User: What is the target, and what is its binding site like?

Model: It is MobC, a plasmid mobilization relaxosome protein from Gammaproteobacteria. The site is mostly helical and largely hydrophobic, with scattered polar and acidic residues.

User: Here is the target sequence: MTAIKRNKVYKVRFSDAEVQKIKDANILNIAKYLRDTSLAQIDATQGNAKKKNQENHYTKLDRDFLLELSRIGGNINQIAKAINTDIASSRPLDAARLLHLLIGIDQTLKELKK

And the starting 83-residue minibinder: MELTEEEKERRRKERKEAIKELKELLKELIKYHTELVKLVEFIHDNPDLFSDEDQEEIYEIYDKMQRISRKMREKTREYEELQ

The predicted pose of the binder on its target:
């Protein structure tokens, strides 16, 4: 499994009124919102310049959803390996380790439900 | 030669249906994940109460989650073939 590394940082400043507007829109993850909307706008501009019948905005949203599902599937397989290793070794299930792994995907699962 | 407008619309509808089915599978996955987190959290907080029956229940819930995950991968592949 290969994860996208996001190690480039830009600082963005907002006025108090702009922050309130963002809060009123119920945007919980501002960094993700800025990234997703700016990149979608760039893709739309380039799509209009090159190929008019390329996939639309909804198809890009579908691909993002499917990528997150694939990541969850990989995490589920890693937890399966941990469980099966304990079974094969006749050891008691390590509840603390299993809980840590399950919590690691919980926020992603709940966000995808929406 | 490009696909006809009728073929493009059919594929669009089938992709929408595939996403609907994936969302239903995700709801099931979240249901079992929530059950599993609650059970494992209880056992973590109360290790003296951990039984063989609890261990079997954990394995059963996880097997259901793996089955759902495989169905999701298959449906994702079907979606990608409609691109």
């Amino acid at each position: 499994m290969t994860a996208i590394k996001r190690n480039k940082v830009y600082k963005v400043r907002f006025s108090d009124a702009e922050v309130q507007k963002i809060k009123d829109a119920n945007i919980l993850n501002i960094a993700k919102y800025l990234r997703d909307t700016s990149l979608a706008q760039i893709d739309a501009t380039q799509g209009n310049a090159k190929k008019k019948n390329q996939e639309n905005h909804y198809t890009k949203l579908d691909r993002d959803f499917l990528l997150e599902l694939s990541r969850i599937g990989g995490n589920i397989n890693q937890i399966a390996k941990a469980i099966n290793t304990d079974i094969a070794s006749s050891r008691p299930l390590d509840a603390a380790r299993l809980l840590h792994l399950l919590i690691g995907i919980d926020q992603t699962l709940k966000e995808l439900k929406k | 030669m490009e696909l006809t407008e009728e073929e493009k619309e059919r594929r669009r509808k089938e992709r929408k249906e595939a996403i609907k089915e994936l969302k239903e599978l995700l709801k099931e996955l979240i249901k079992y994940h929530t059950e599993l987190v609650k059970l494992v959290e209880f056992i973590h907080d109360n290790p003296d109460l951990f039984s063989d029956e609890d261990q079997e229940e954990i394995y059963e819930i996880y097997d259901k989650m793996q089955r759902i995950s495989r169905k999701m991968r298959e449906k994702t592949r079907e979606y990608e073939e409609l691109q």

Model: All structures and binding changes discussed here are computed, not measured. Each variant mutates the best design so far and is compared with it.

User: The binder's Tyr79, in helix 2, hydrogen-bonds to target Asp62 and packs against it and Leu66. Does Tyr79→Glu push affinity up or down?

Model: Far down, by prediction. No reliable bound arrangement emerges. Glutamate probably sacrifices the ring's packing while bringing a negative charge near target Asp62. Tyr79 stays.

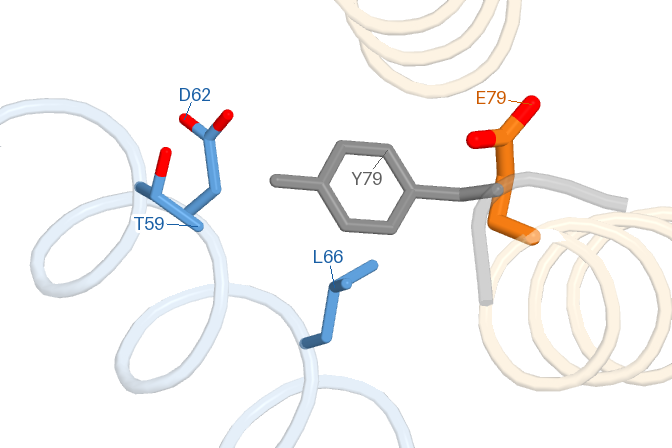
Tyr79→Glu laid onto the earlier pose, with the old side chain gray, the new orange, and target Thr59, Asp62 and Leu66 blue. Throughout, dashed lines are the polar contacts of just the one model drawn; a bond that most other predictions lack is treated as absent in the text.

User: Binder Ser69, in helix 2, grazes target Gly73 and Ile76. Say whether Ser69→Asn raises binding.

Model: It does, in the prediction. Asparagine packs against both and hydrogen-bonds to the Gly73 backbone, its extra reach apparently bridging the space over glycine. The mutation is kept.

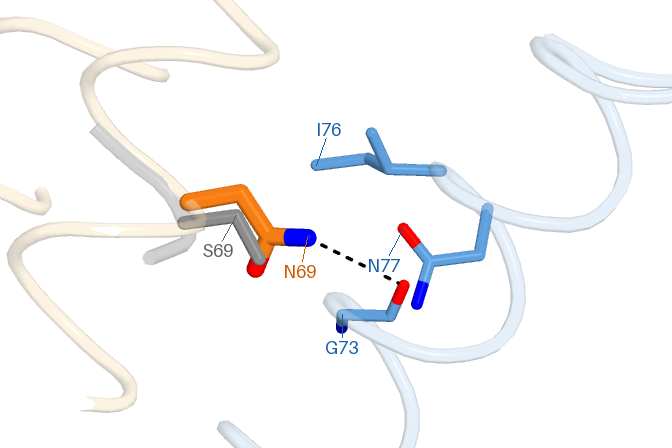
Ser69→Asn beside target Gly73, Ile76 and Asn77.

User: The binder's terminal Gln83 brushes target Thr59. Is binding lower or higher after Gln83→Ser?

Model: Neither; predicted binding is essentially the same. Serine makes no lasting contact, while binder Gln55 gains a hydrogen bond to the backbone of target Leu93. The terminus seems to contribute little, and Gln83 stays.

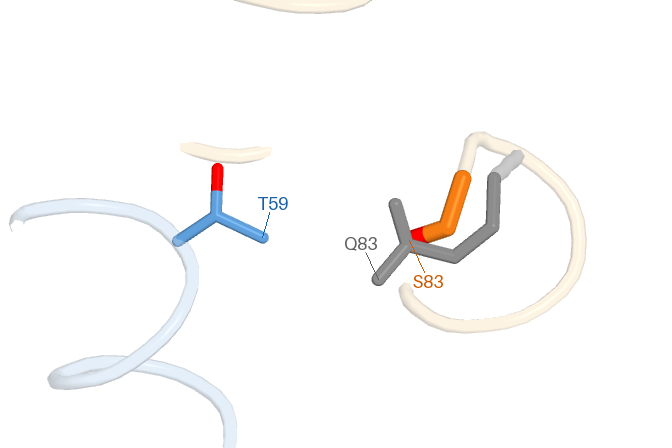
Gln83→Ser with target Thr59.

User: Binder Val37, in helix 1, rests on target Leu102. Does Val37→Thr make the binder stick better?

Model: No, modelled binding stays roughly where it was. Threonine only skims target Leu99 and Leu102, so valine's contact may be minor. Val37 remains.

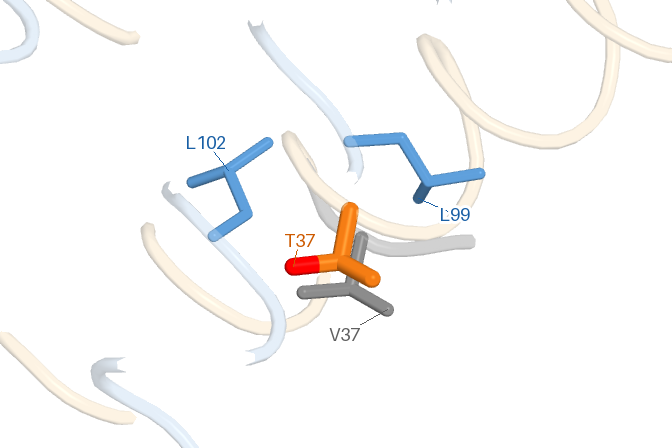
Val37→Thr with target Leu99 and Leu102.

User: Binder Leu26, in helix 1, packs against target Phe65 and Leu112. Does Leu26→Val move affinity up or down?

Model: Neither direction, the prediction suggests. Valine keeps both contacts, and binder Leu29 picks up target Leu109. This smaller hydrophobic residue seems adequate, but is not adopted.

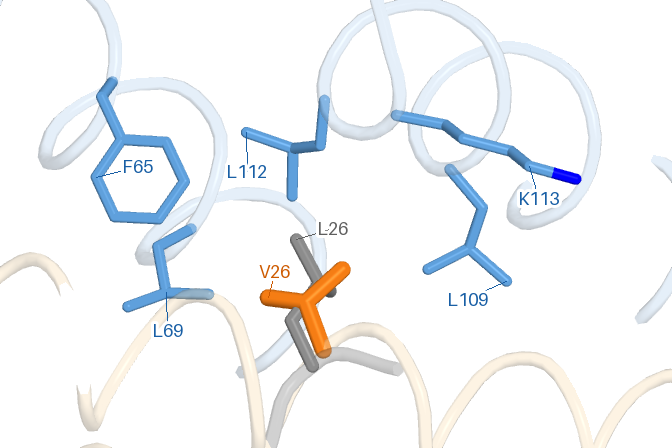
Leu26→Val with target Phe65, Leu69, Leu109, Leu112 and Lys113.

User: Starting from that same leucine, say whether Leu26→Ile raises binding.

Model: It doesn't; it lowers predicted binding. Yet isoleucine keeps both contacts and adds target Leu69, and binder Leu29 again reaches target Leu109. The contacts don't explain the loss, nor does branching near the backbone, which valine shares. Leu26 stays.

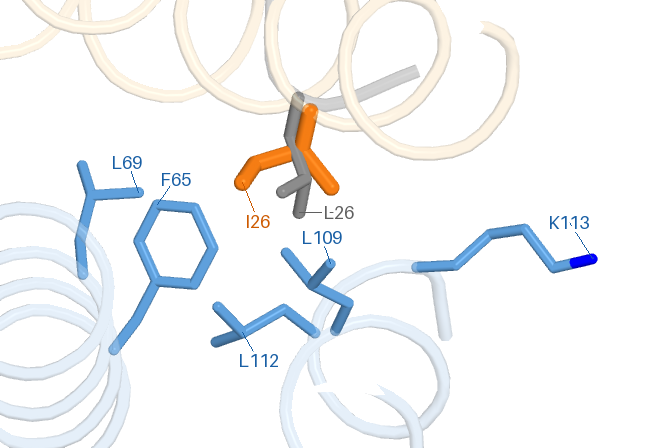
Leu26→Ile with target Phe65, Leu69, Leu109, Leu112 and Lys113.

User: Binder His44, in helix 1, lies against target Ala96 and Leu99. Is binding lower or higher after His44→Trp?

Model: Lower, as computed. Tryptophan covers target Ala95 and Ala96 but leaves Leu99, and binder Tyr62 loses its packing against target Ile76. The bulky ring may shift the binder's seating. His44 stays.

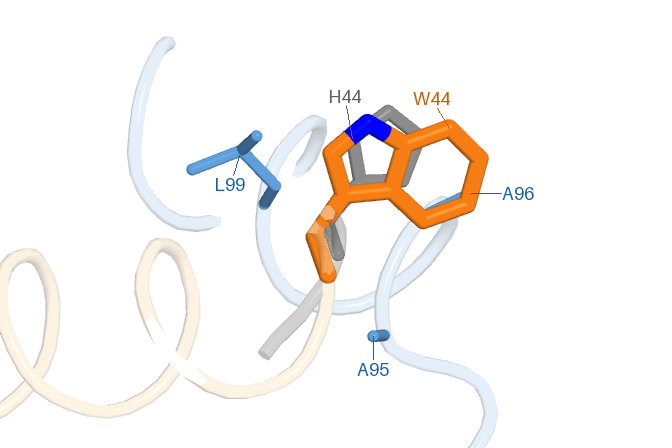
His44→Trp with target Ala95, Ala96 and Leu99.

User: Binder Glu41, in helix 1, contacts target Leu99. Binder Tyr62, in helix 2, packs against target Ile76, Ile79, Ala80 and Ile83, hydrogen-bonding to the Ile76 and Ala80 backbones. Do Glu41→Thr and Tyr62→Ala together make the binder stick better?

Model: Yes, predicted binding improves greatly. Thr41 only grazes target Leu99, and Ala62 target Ile79 and Ile83. However, binder Met65 and Gln66 now pack against target Ile76, and Gln66 hydrogen-bonds to target Asn77. Binder Leu26, Ile30 and His33 lose packing against target Leu112, Lys113 and Leu102, respectively.

Removing the ring may let helix 2 settle against the target, but neither mutation is tested alone, so neither can take the credit. Both are carried forward.

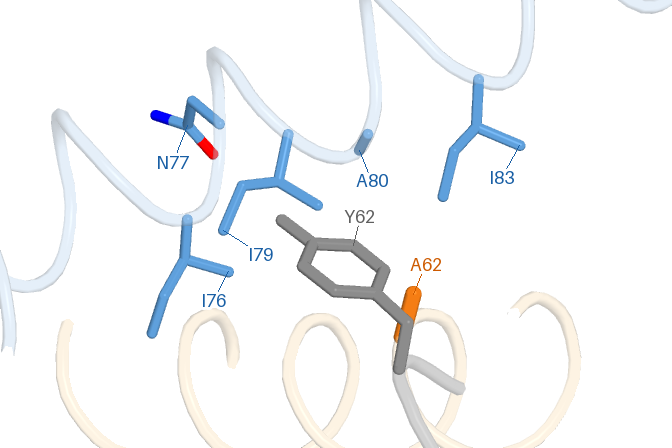
Tyr62→Ala with target Ile76, Asn77, Ile79, Ala80 and Ile83.

User: Binder Tyr59, in helix 2, sits against target Ile83, Ile87 and Leu93. Does Tyr59→Val push affinity up or down?

Model: Up, by prediction. Valine only brushes target Ile83 and Ile87, so the contacts don't account for the gain; perhaps the ring crowded this patch. This becomes the best design so far.

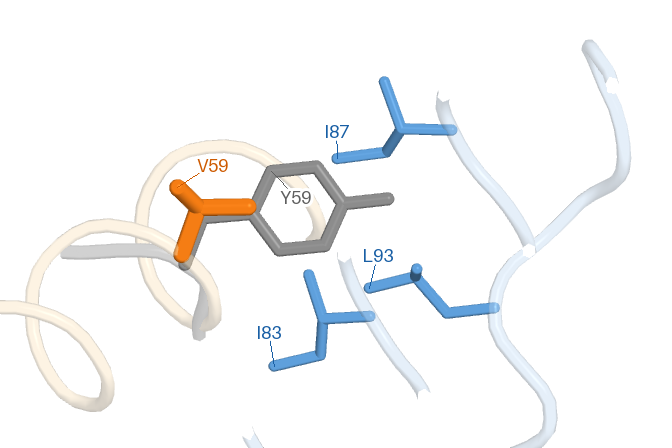
Tyr59→Val with target Ile83, Ile87 and Leu93.

User: Binder His33, in helix 1, hydrogen-bonds to the backbone of target Leu102 and contacts Ile105, Asp106 and Leu109. Say whether His33→Lys raises binding.

Model: It doesn't; computed binding is flat. Lysine packs against target Ile105 and Asp106, forming a salt bridge with the latter that may offset the lost hydrogen bond. Binder Leu26 trades target Phe65 for Leu109, and binder His44 regains target Leu99. His33 stays.

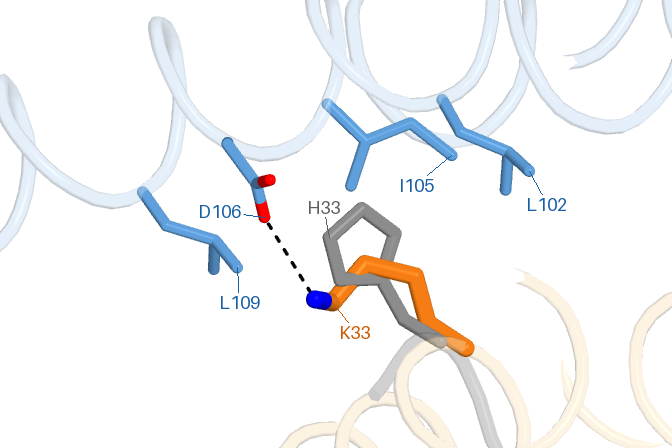
His33→Lys with target Leu102, Ile105, Asp106 and Leu109.

User: Binder Val40, in helix 1, nestles among target Ala95, Leu98, Leu99 and Leu102. Is binding lower or higher after Val40→Ile?

Model: Neither; it is expected to be about the same. Isoleucine keeps the same partners, suggesting this hydrophobic patch accepts an extra carbon without rewarding it. Val40 remains.

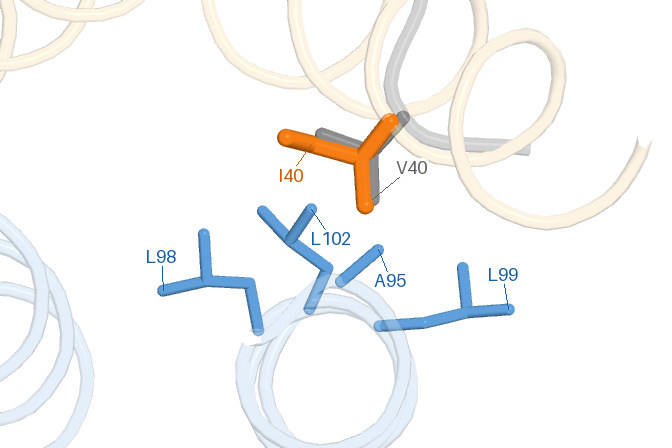
Val40→Ile with target Ala95, Leu98, Leu99 and Leu102.

User: The binder's loop residue Phe50 leans on target Leu93, and its Val59 skims target Ile83 and Ile87. Do Phe50→Met and Val59→Lys together make it stick better?

Model: No, predicted binding hardly moves. Methionine retains target Leu93, while lysine packs against target Ile83 and Ile87 and hydrogen-bonds to Asn84. Binder Ile58 also reaches target Ile83. The cost of immobilizing flexible side chains may cancel these additions. Neither mutation is kept.

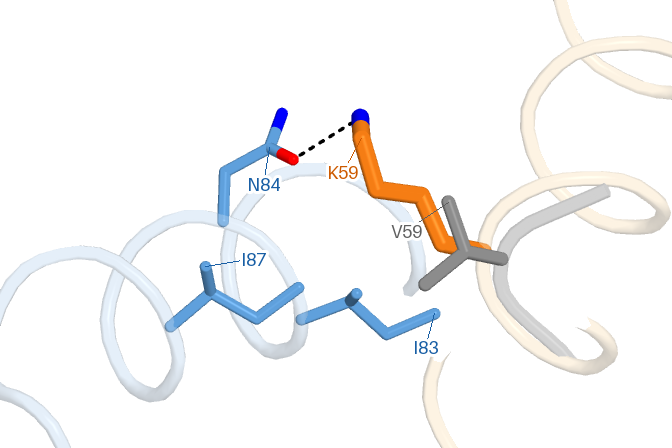
Val59→Lys with target Ile83, Asn84 and Ile87.

User: Binder His44 now rests on target Ala95 and Ala96. Does His44→Glu send affinity up or down?

Model: Neither direction, as modelled. Glutamate keeps only target Ala96, suggesting the Ala95 contact matters little. It is not adopted.

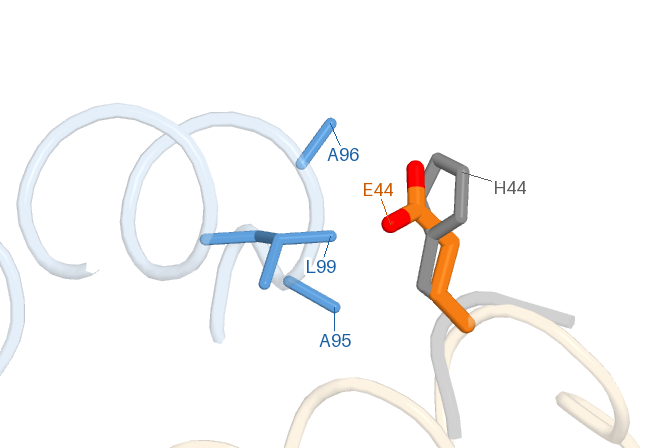
His44→Glu with target Ala95, Ala96 and Leu99.

User: From that same histidine, say whether His44→Tyr raises binding.

Model: It doesn't; predicted binding is level. Tyrosine touches both target alanines and adds Leu99, but extra packing here appears to earn little. His44 stays.

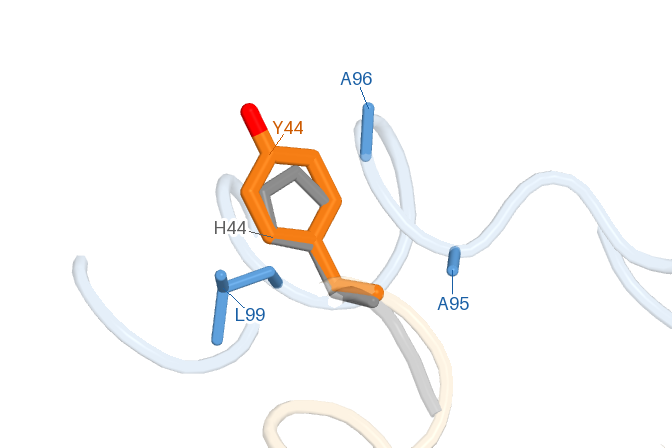
His44→Tyr with target Ala95, Ala96 and Leu99.

User: Binder Tyr79 still hydrogen-bonds to target Asp62 and packs against it and Leu66. Is binding lower or higher after Tyr79→Trp?

Model: Neither; it is computed to be much the same. Tryptophan loses the hydrogen bond but covers target Asp62, Arg63 and Leu66, and binder Ile19 gains target Leu66. Broader packing plausibly compensates. Tyr79 remains.

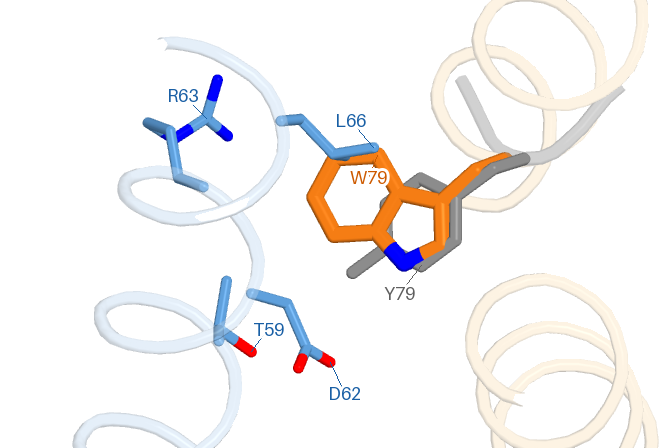
Tyr79→Trp with target Thr59, Asp62, Arg63 and Leu66.

User: Binder Phe50 still rests on target Leu93. Does Phe50→Ala make the binder stick better?

Model: No, modelled binding stays about where it was. Alanine has no persistent target contact, so the ring seems dispensable. The mutation is not kept.

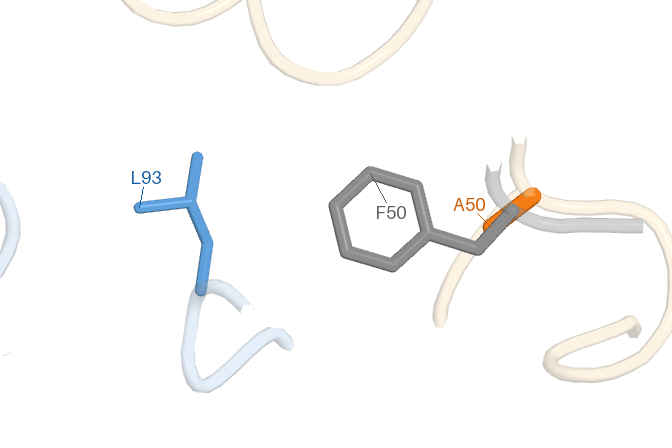
Phe50→Ala with target Leu93.

User: Which design is best overall?

Model: The one carrying Glu41→Thr, Tyr59→Val, Tyr62→Ala and Ser69→Asn. It is predicted to bind far better than the start, with a confidently modelled interface.

Its sequence is: MELTEEEKERRRKERKEAIKELKELLKELIKYHTELVKLVTFIHDNPDLFSDEDQEEIVEIADKMQRINRKMREKTREYEELQ

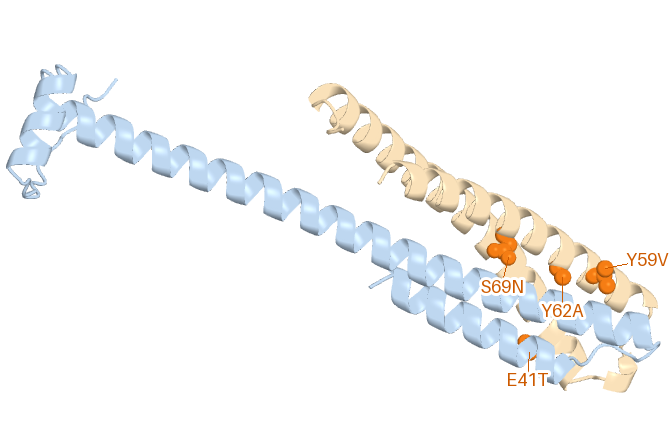
The final complex, with the target pale blue, the binder pale orange, and side chains differing from the start as orange spheres.

User: What does this target want from a binder?

Model: The predictions favor a hydrophobic face on helix 1. Binder Ile19, Leu22 and Leu26 cover the target's Phe65 and Leu69 patch, while binder Leu36, Val37 and Val40 gather around target Leu102, whose backbone bonds to binder His33.

On helix 2, they favor small side chains at binder positions 59 and 62, the latter shown only alongside Thr41. Binder Met65, Gln66 and Asn69 pack against target Ile76, with both amides hydrogen-bonding to target Asn77. Binder position 79 suits an aromatic ring against target Asp62 and Leu66.

They disfavor glutamate at binder position 79, isoleucine at 26 and tryptophan at 44. Added contacts alone are a poor guide: a smaller residue that touches less can give better predicted binding.